Side-chain changes in a minibinder against an anti-sigma factor antagonist

The target is an anti-sigma factor antagonist from Acetobacteraceae.

Target sequence: MQIATREVGKVLVIDLAGRLDSRTAGEVGDRIDAIGTGTAHQVVLNLSGLDFVSSAGLRVILRLARLLQSFGGELQIGAAQPMVAEVLRTAGFDSLLRIHATEADALRAFAA

Starting binder, the first template: MTREEALERFRRAGLFPELLDRVERRVEERGLPEPPETPEERAAYLEIFRETMEEILGEEFEADAAAQ

Folding the sequences together gives this model.
Amino acid sequence: MQIATREVGKVLVIDLAGRLDSRTAGEVGDRIDAIGTGTAHQVVLNLSGLDFVSSAGLRVILRLARLLQSFGGELQIGAAQPMVAEVLRTAGFDSLLRIHATEADALRAFAA
Amino acid sequence: MTREEALERFRRAGLFPELLDRVERRVEERGLPEPPETPEERAAYLEIFRETMEEILGEEFEADAAAQ
């Protein structure tokens, strides 16, 4: 499981690669908590490298979304692969946060 | 009720943790591997999410007629 960060303008992009499941959720959650408590208010989660997400993984995403909201920020998602995108949709996460086919679309949504 | 309206009520009721708790339990009960490896296992995983969401929405919002 790999986590990388990039800054694109005012937006912090977090790249997740591998599988976000019960075995990796703790480590990912800790890393994201450290990142999310910084100065970033606009965050894009780029899921292009993520092959799978479990209920434990969705709990991590939920926590990050709520943490950013508490600071007046927002989490958006881009580039989820088909399986992960369907899990997100079926779990109703498109009601919680904005989800885009690409990172570029998420970045444009923040610029709007 | 539209999907959009149902999901907004779901979100406002704070039901994401309940959904995730039920899904986790059902995945364990069925012995479904994490990650699912076959197309059948992947379909079963998604169906658990779908069934669980439908169940919660039914429980929370069946009272529309009683609100008359």

Every structure and binding effect described here is a computational prediction, not a measurement.

The first mutant combines E8R, R11Y and F16Y. In the template, Glu8 has no steady partner, Arg11 grazes target Ser95 and Leu96, and Phe16 rests on target Leu62, Gly92, Phe93 and Leu96. Once these changes are made, the binder is predicted to grip more loosely than the template. Tyr11 reaches target Leu62, Arg66 and Gln69, and Tyr16 hydrogen-bonds to the backbone of target Ala91. However, binder Arg3 loses its links to target Arg89 and Asp94, which may outweigh these gains.

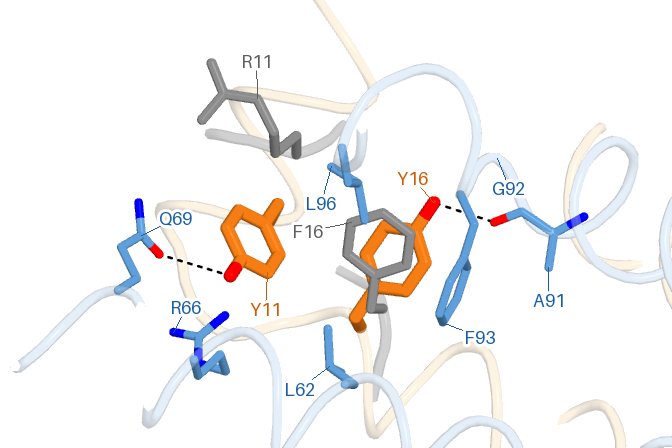
F16Y and R11Y near target Leu62, Gln69 and Ala91, with old side chains gray, new ones orange and target residues blue. Throughout, dashed lines are the polar contacts of just the one model drawn; the text counts only contacts that most of the models share.

The next mutant carries R11D, L20D, V23A and R42M. Binder Leu20 lies against target Ser55, Leu58 and Arg59, and binder Arg42 against target Met83; Arg11 and Val23 make only glancing contact. Placed in the template, these changes shift predicted binding very unfavorably. No reliable complex emerges, but a charged aspartate beside target Leu58 is a plausible liability.

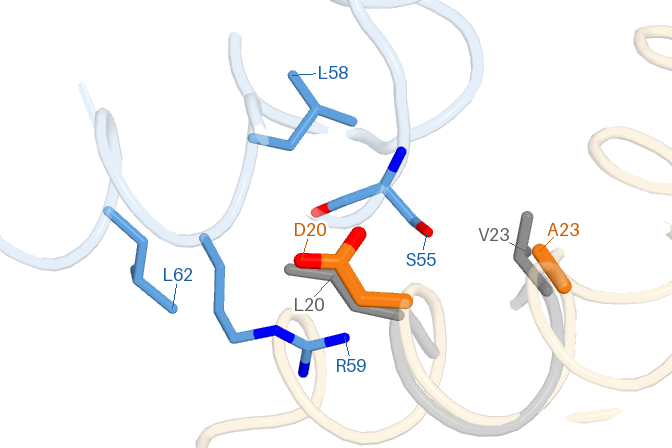
L20D and V23A, overlaid on the template's pose, near target Ser55, Leu58 and Arg59.

E8R and R11Y are then combined with L20F and E28A. Of the old residues, only Leu20 on helix 2 makes substantial contact, with target Ser55, Leu58 and Arg59. The set is expected to improve binding, and it becomes the template. Phe20 keeps the leucine's partners and extends to target Leu62 and Phe93, probably filling this hydrophobic patch more completely. Tyr11 lies along target Leu62, Arg66 and Leu96 and hydrogen-bonds to Gln69, while binder Arg8 bonds to the backbone of target Ser95. The credit belongs to the group.

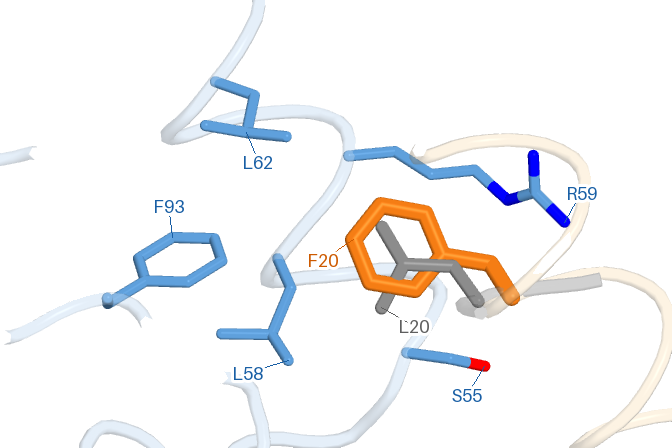
L20F among target Leu58, Arg59, Leu62 and Phe93.

R3M, P17R and F49M alter one position in each helix. Arg3 hydrogen-bonds to the backbone of target Arg89, Pro17 brushes target Arg59, and Phe49 covers target Ser55, Leu58, Thr90 and Ala91. For this mutant, binding is expected to fall. Met49 retains a similar footprint, but Met3 loses the hydrogen bond and Arg17 brings positive charge close to target Arg59. Repulsion and the missing bond may both contribute.

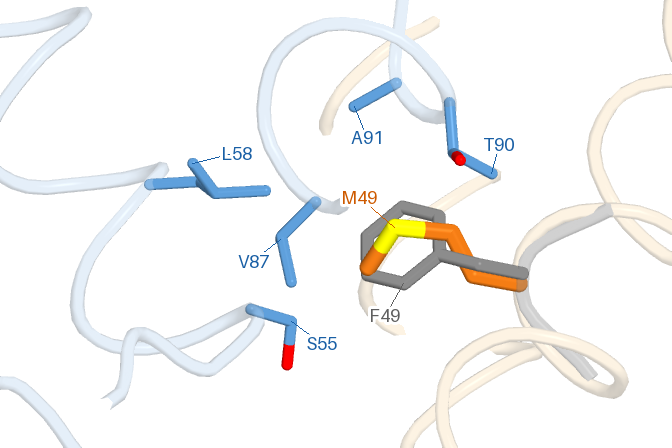
F49M beside target Leu58, Val87, Thr90 and Ala91.

E24D and E37K replace two binder glutamates. Glu24 touches target Ser55 and pairs with Arg59, while Glu37, in the binder's loop, forms salt bridges to target Arg19 and Arg23. In this mutant, the modelled interaction is weakened. Asp24 keeps its hydrogen bond and salt bridge, although it packs less. Lys37 finds no partner, so charge reversal opposite the target's arginines seems the likelier cause.

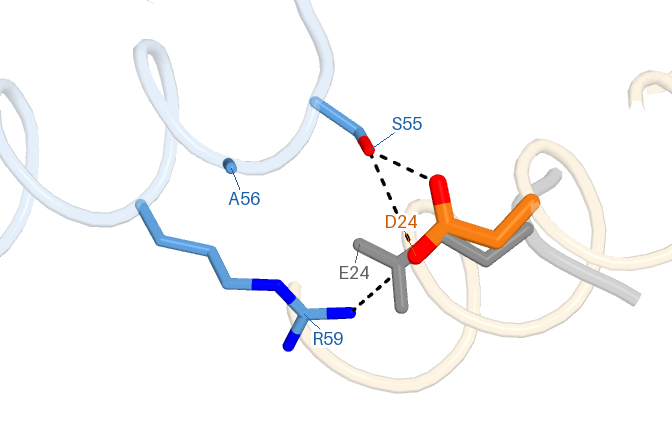
E24D beside target Ser55, Ala56 and Arg59.

Y45M and L46F lie on helix 3. Tyr45 rests on target Phe52 and Ser54 and hydrogen-bonds to Ser55; binder Leu46 meets target Glu86, Val87 and Thr90. With both changes, the binder is predicted to hold the target far more loosely. It cannot be placed with confidence. Methionine lacks the tyrosine's ring and hydroxyl, and phenylalanine may crowd the leucine's site.

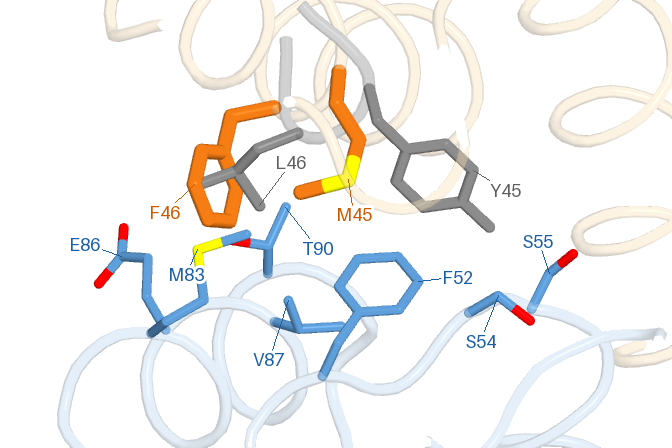
L46F and Y45M near target Phe52, Ser55, Glu86 and Val87.

R8E, Y11R and F20L restore starting residues, alongside P33G at a loop position without steady contact. Arg8 bonds to target Ser95, Tyr11 spans target Leu62, Arg66, Gln69 and Leu96, and Phe20 reaches target Leu62 and Phe93. These changes shift computed binding unfavorably. Glu8 and Arg11 largely disengage, and Leu20 falls short of target Leu62 and Phe93, consistent with the rings supplying useful packing.

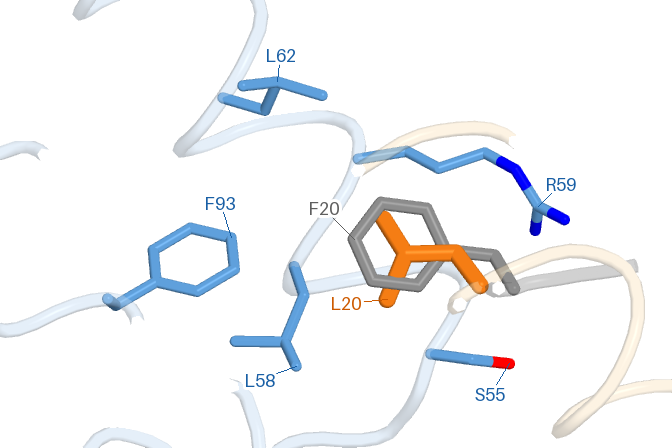
F20L among target Leu58, Arg59, Leu62 and Phe93.

Another mutant combines Y11L, F20D, E24L and F49T. The three rings cover the target surface around Leu58, Leu62 and Ala91, and binder Glu24 pairs with target Arg59. The changes are expected to weaken binding greatly. There is no dependable structure to inspect, but removing so much aromatic surface and a salt bridge, while charging a hydrophobic site, probably dismantles the interface.

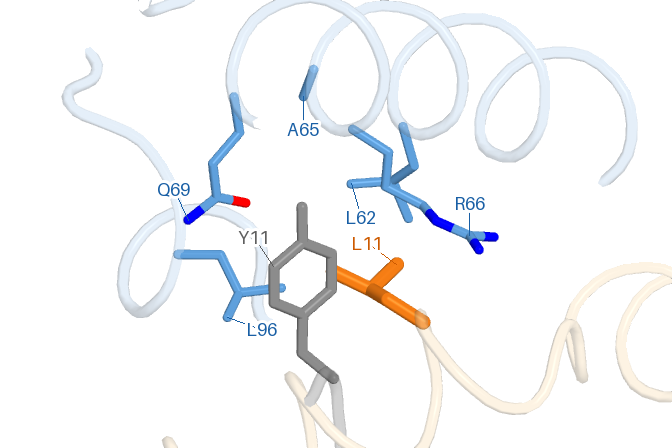
Y11L near target Leu62, Arg66, Gln69 and Leu96.

R3H, E4P and Y11L all fall in helix 1, where Arg3 bonds to target Arg89, Glu4 touches target Ser95, and Tyr11 bonds to target Arg66 and Gln69. Here binding is predicted to fall. His3 and Pro4 make no lasting contact, and Leu11 meets only target Ser95. Leucine cannot reproduce the tyrosine's reach or hydroxyl, and proline may also disturb the helix.

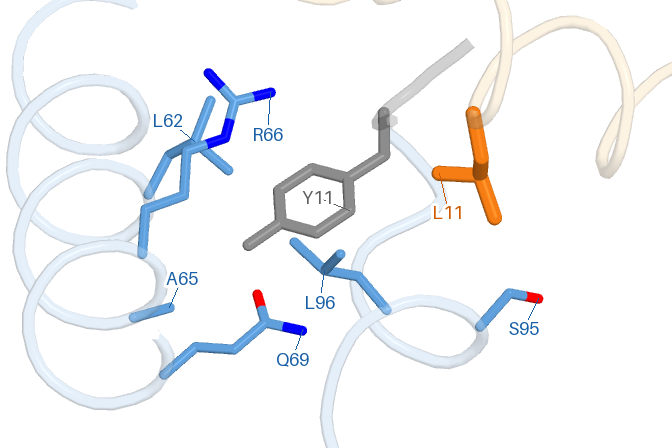
Y11L near target Arg66, Gln69, Ser95 and Leu96.

E24G, P35M and M53I come next. Glu24 engages target Ser55 and Arg59, Pro35 lies against target Asp21 and Arg23, and Met53 touches target Ala91. In this mutant, the computed interaction is much weaker. Met35 finds target Arg19, Asp21 and Phe52, and Ile53 still touches target Ala91, but Gly24 gives up the salt bridge and hydrogen bond. Adding glycine to a helix and removing a loop proline may also make the binder too flexible.

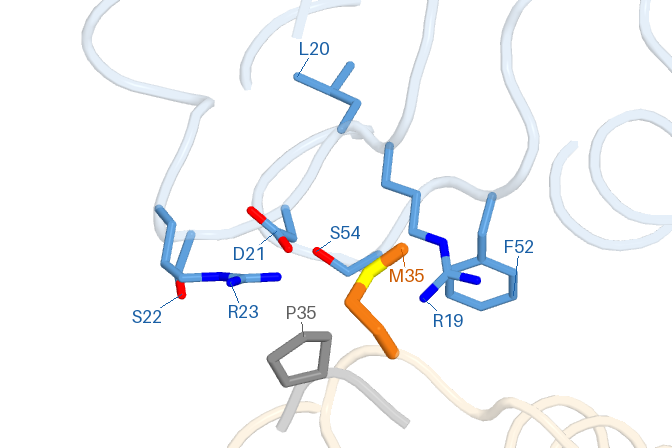
P35M near target Arg19, Asp21, Arg23 and Phe52.

E4A is paired with F16Y. Glu4 touches target Ser95, and Phe16 sits against target Leu62, Phe93 and Leu96. Once both changes are made, the binder is predicted to grip more tightly, and this mutant becomes the template. Ala4 only skims the target. Tyr16 preserves the ring's packing and adds a hydrogen bond to the backbone of target Ala91, a plausible but unisolated source of the gain. The same bond forms in the first mutant, which fares worse than its template, so context appears to matter.

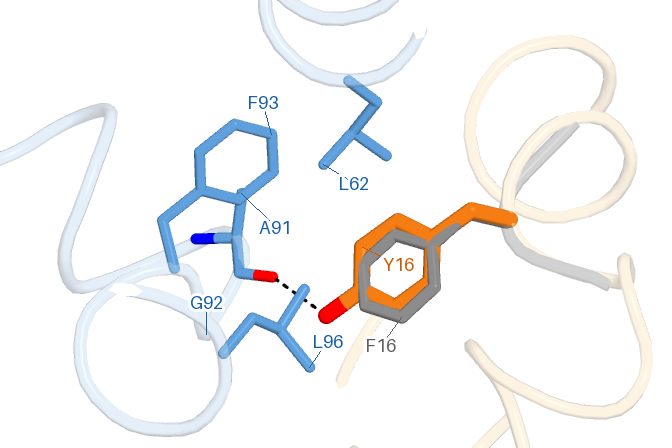
F16Y beside target Leu62, Ala91, Phe93 and Leu96.

L7A and F20L affect Leu7, which touches target Ser95, and Phe20, which spans target Ser55, Leu58, Arg59, Leu62 and Phe93. In the template, the pair causes a large unfavorable shift in predicted binding. Ala7 meets target Gly92 instead, Leu20 again misses target Leu62 and Phe93, and binder Glu24 loses target Ser55. Both mutants containing F20L thus suggest that this site prefers the larger ring.

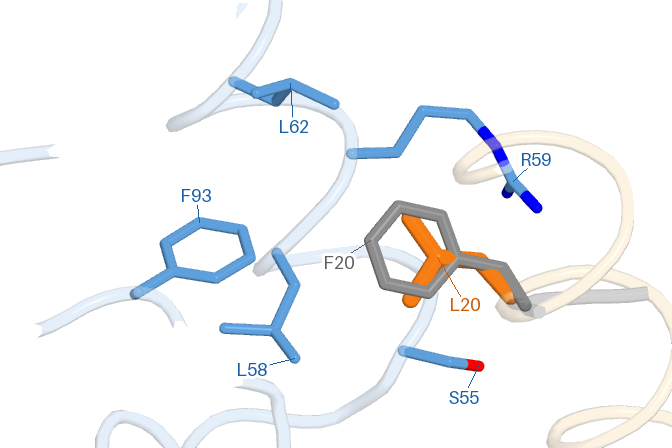
F20L beside target Ser55, Leu58, Leu62 and Phe93.

L7F and E34L replace Leu7, next to target Ser95, and loop residue Glu34, which hydrogen-bonds to target Ser22. They are expected to leave binding about as it is, and the template is retained. Phe7 spreads onto target Ala91 and Gly92, and Leu34 meets target Phe52. The added packing may be offset by hydrogen bonds lost at target Ser22, Ser55 and Arg66.

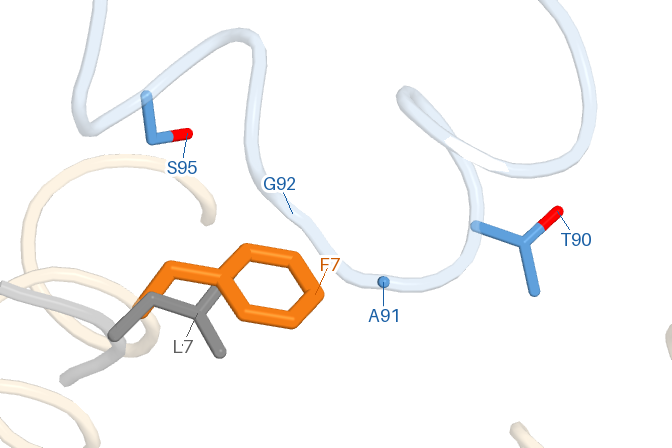
L7F near target Ala91, Gly92 and Ser95.

The following mutant joins L7F and E34L with E54D. Leu7 and Glu34 touch target Ser95 and Ser22 as before, while binder Glu54, on helix 3, has no steady partner. Binding is expected to rise, and all three changes enter the template. Phe7 lies over target Ala91 and Gly92, whose small size probably leaves room for a ring; neither Leu34 nor Asp54 contacts the target steadily. Only E54D distinguishes this mutant from the previous one, and the contacts do not explain its effect.

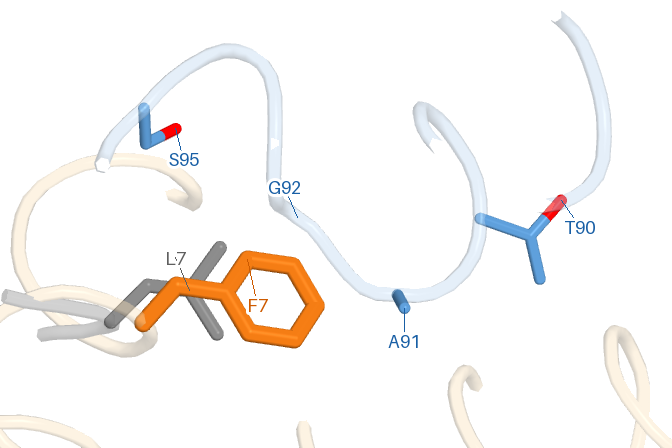
L7F near target Thr90, Ala91 and Gly92.

R42K, Y45L and T52V alter helix 3. Arg42 touches target Phe52 and Met83, Tyr45 engages target Phe52, Ser54 and Ser55, and binder Thr52 has no regular contact. In this mutant, the predicted interaction is greatly weakened. Lys42 keeps only target Met83, Leu45 keeps only target Phe52, and Val52 remains unengaged. Loss of the tyrosine's hydrogen bonding to target Ser55 is a likely contributor.

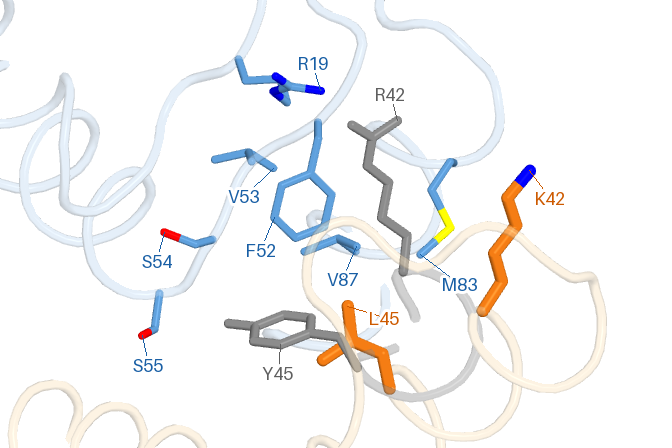
Y45L and R42K near target Phe52, Ser55 and Met83.

L34E and F49T change Leu34, which lacks a steady partner, and Phe49, which covers target Ser55, Leu58, Thr90 and Ala91. With these made, the modelled grip is far looser than the template's. Glu34 hydrogen-bonds to target Ser22, Arg23 and Ser54, but Thr49 reaches only target Thr90. Polar bonds from the loop apparently cannot repay the lost hydrophobic packing.

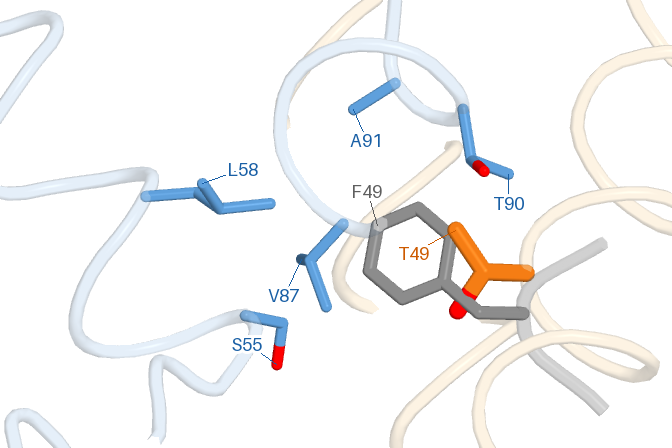
F49T beside target Leu58, Thr90 and Ala91.

Y11E, E24A and R42Y span all three helices. Tyr11 contacts target Leu62, Arg66, Gln69 and Leu96, Glu24 bonds to target Ser55 and Arg59, and Arg42 touches target Phe52 and Met83. Together they shift predicted binding unfavorably. Glu11 gains a salt bridge to target Arg66 but loses Leu62 and Gln69. Binder Ala24 loses the glutamate's bonds, and Tyr42 retains only target Met83. The new charge pair seems insufficient compensation.

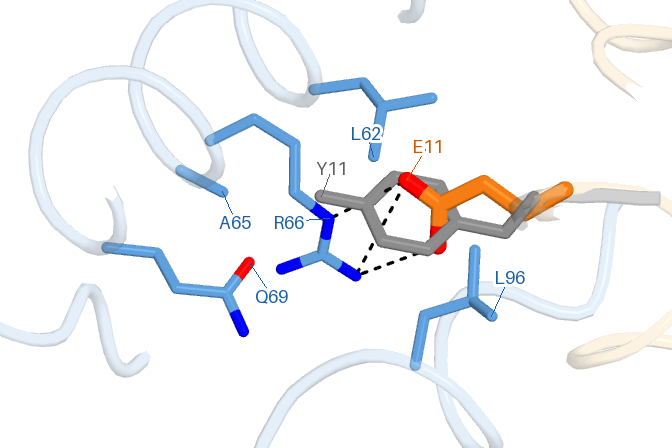
Y11E near target Leu62, Arg66, Gln69 and Leu96.

Y16N, Y45F and M53Y are made together. Tyr16 sits against target Leu62, Phe93 and Leu96 and bonds to Ala91; binder Tyr45 bonds to target Ser55, and Met53 touches target Thr90. The set is expected to weaken binding severely, and no trustworthy arrangement results. Losing the ring at binder position 16, losing the hydroxyl at 45 or adding bulk at 53 could each be responsible.

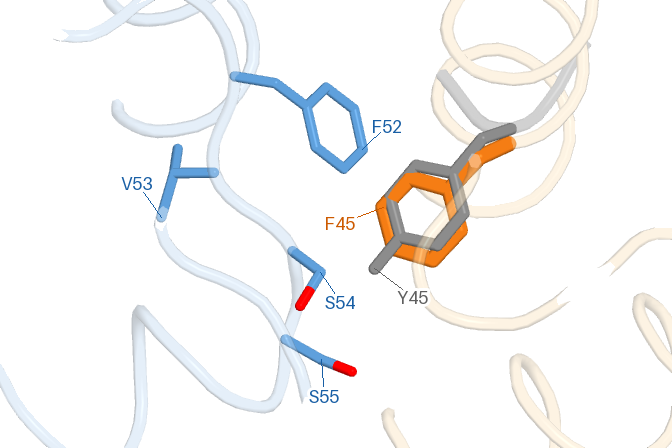
Y45F, overlaid on the template's pose, near target Phe52, Ser54 and Ser55.

The best design overall carries E4A, L7F, E8R, R11Y, F16Y, L20F, E28A, E34L and E54D. It is predicted to bind far better than the starting binder, and its interface is modelled with confidence.

Final sequence: MTRAEAFRRFYRAGLYPELFDRVERRVAERGLPLPPETPEERAAYLEIFRETMDEILGEEFEADAAAQ

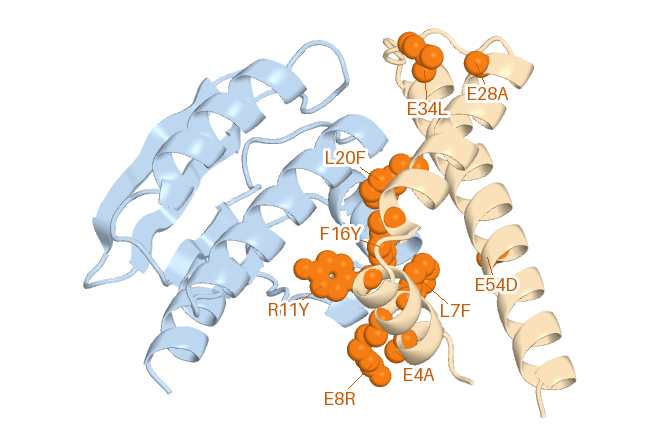
The final complex, with the target pale blue, the binder pale orange and side chains that differ from the start as orange spheres.

The predictions favor a binder that covers the target's hydrophobic surface of Leu58, Leu62, Ala91, Phe93 and Leu96 with aromatic rings. On the binder, that means phenylalanine at 20 and 49, and tyrosine at 11 and 16, where hydroxyls can reach target Gln69 and the Ala91 backbone. Binder Tyr45 similarly combines packing against target Phe52 with hydrogen bonding to Ser55. Phenylalanine is accommodated at binder position 7, though no independent benefit is shown. Around this core, the favored designs keep acids opposite arginines: binder Asp21 and Glu24 face target Arg59, and binder Glu37 faces target Arg19 and Arg23.

The predictions disfavor smaller or charged replacements for the core rings, positive charge at binder positions 17 and 37, loss of binder Arg3, and proline at 4 or glycine at 24 within the helices. Because the changes come in groups, these preferences are inferences, best supported where several mutants agree, as at binder positions 11, 20, 24, 45 and 49.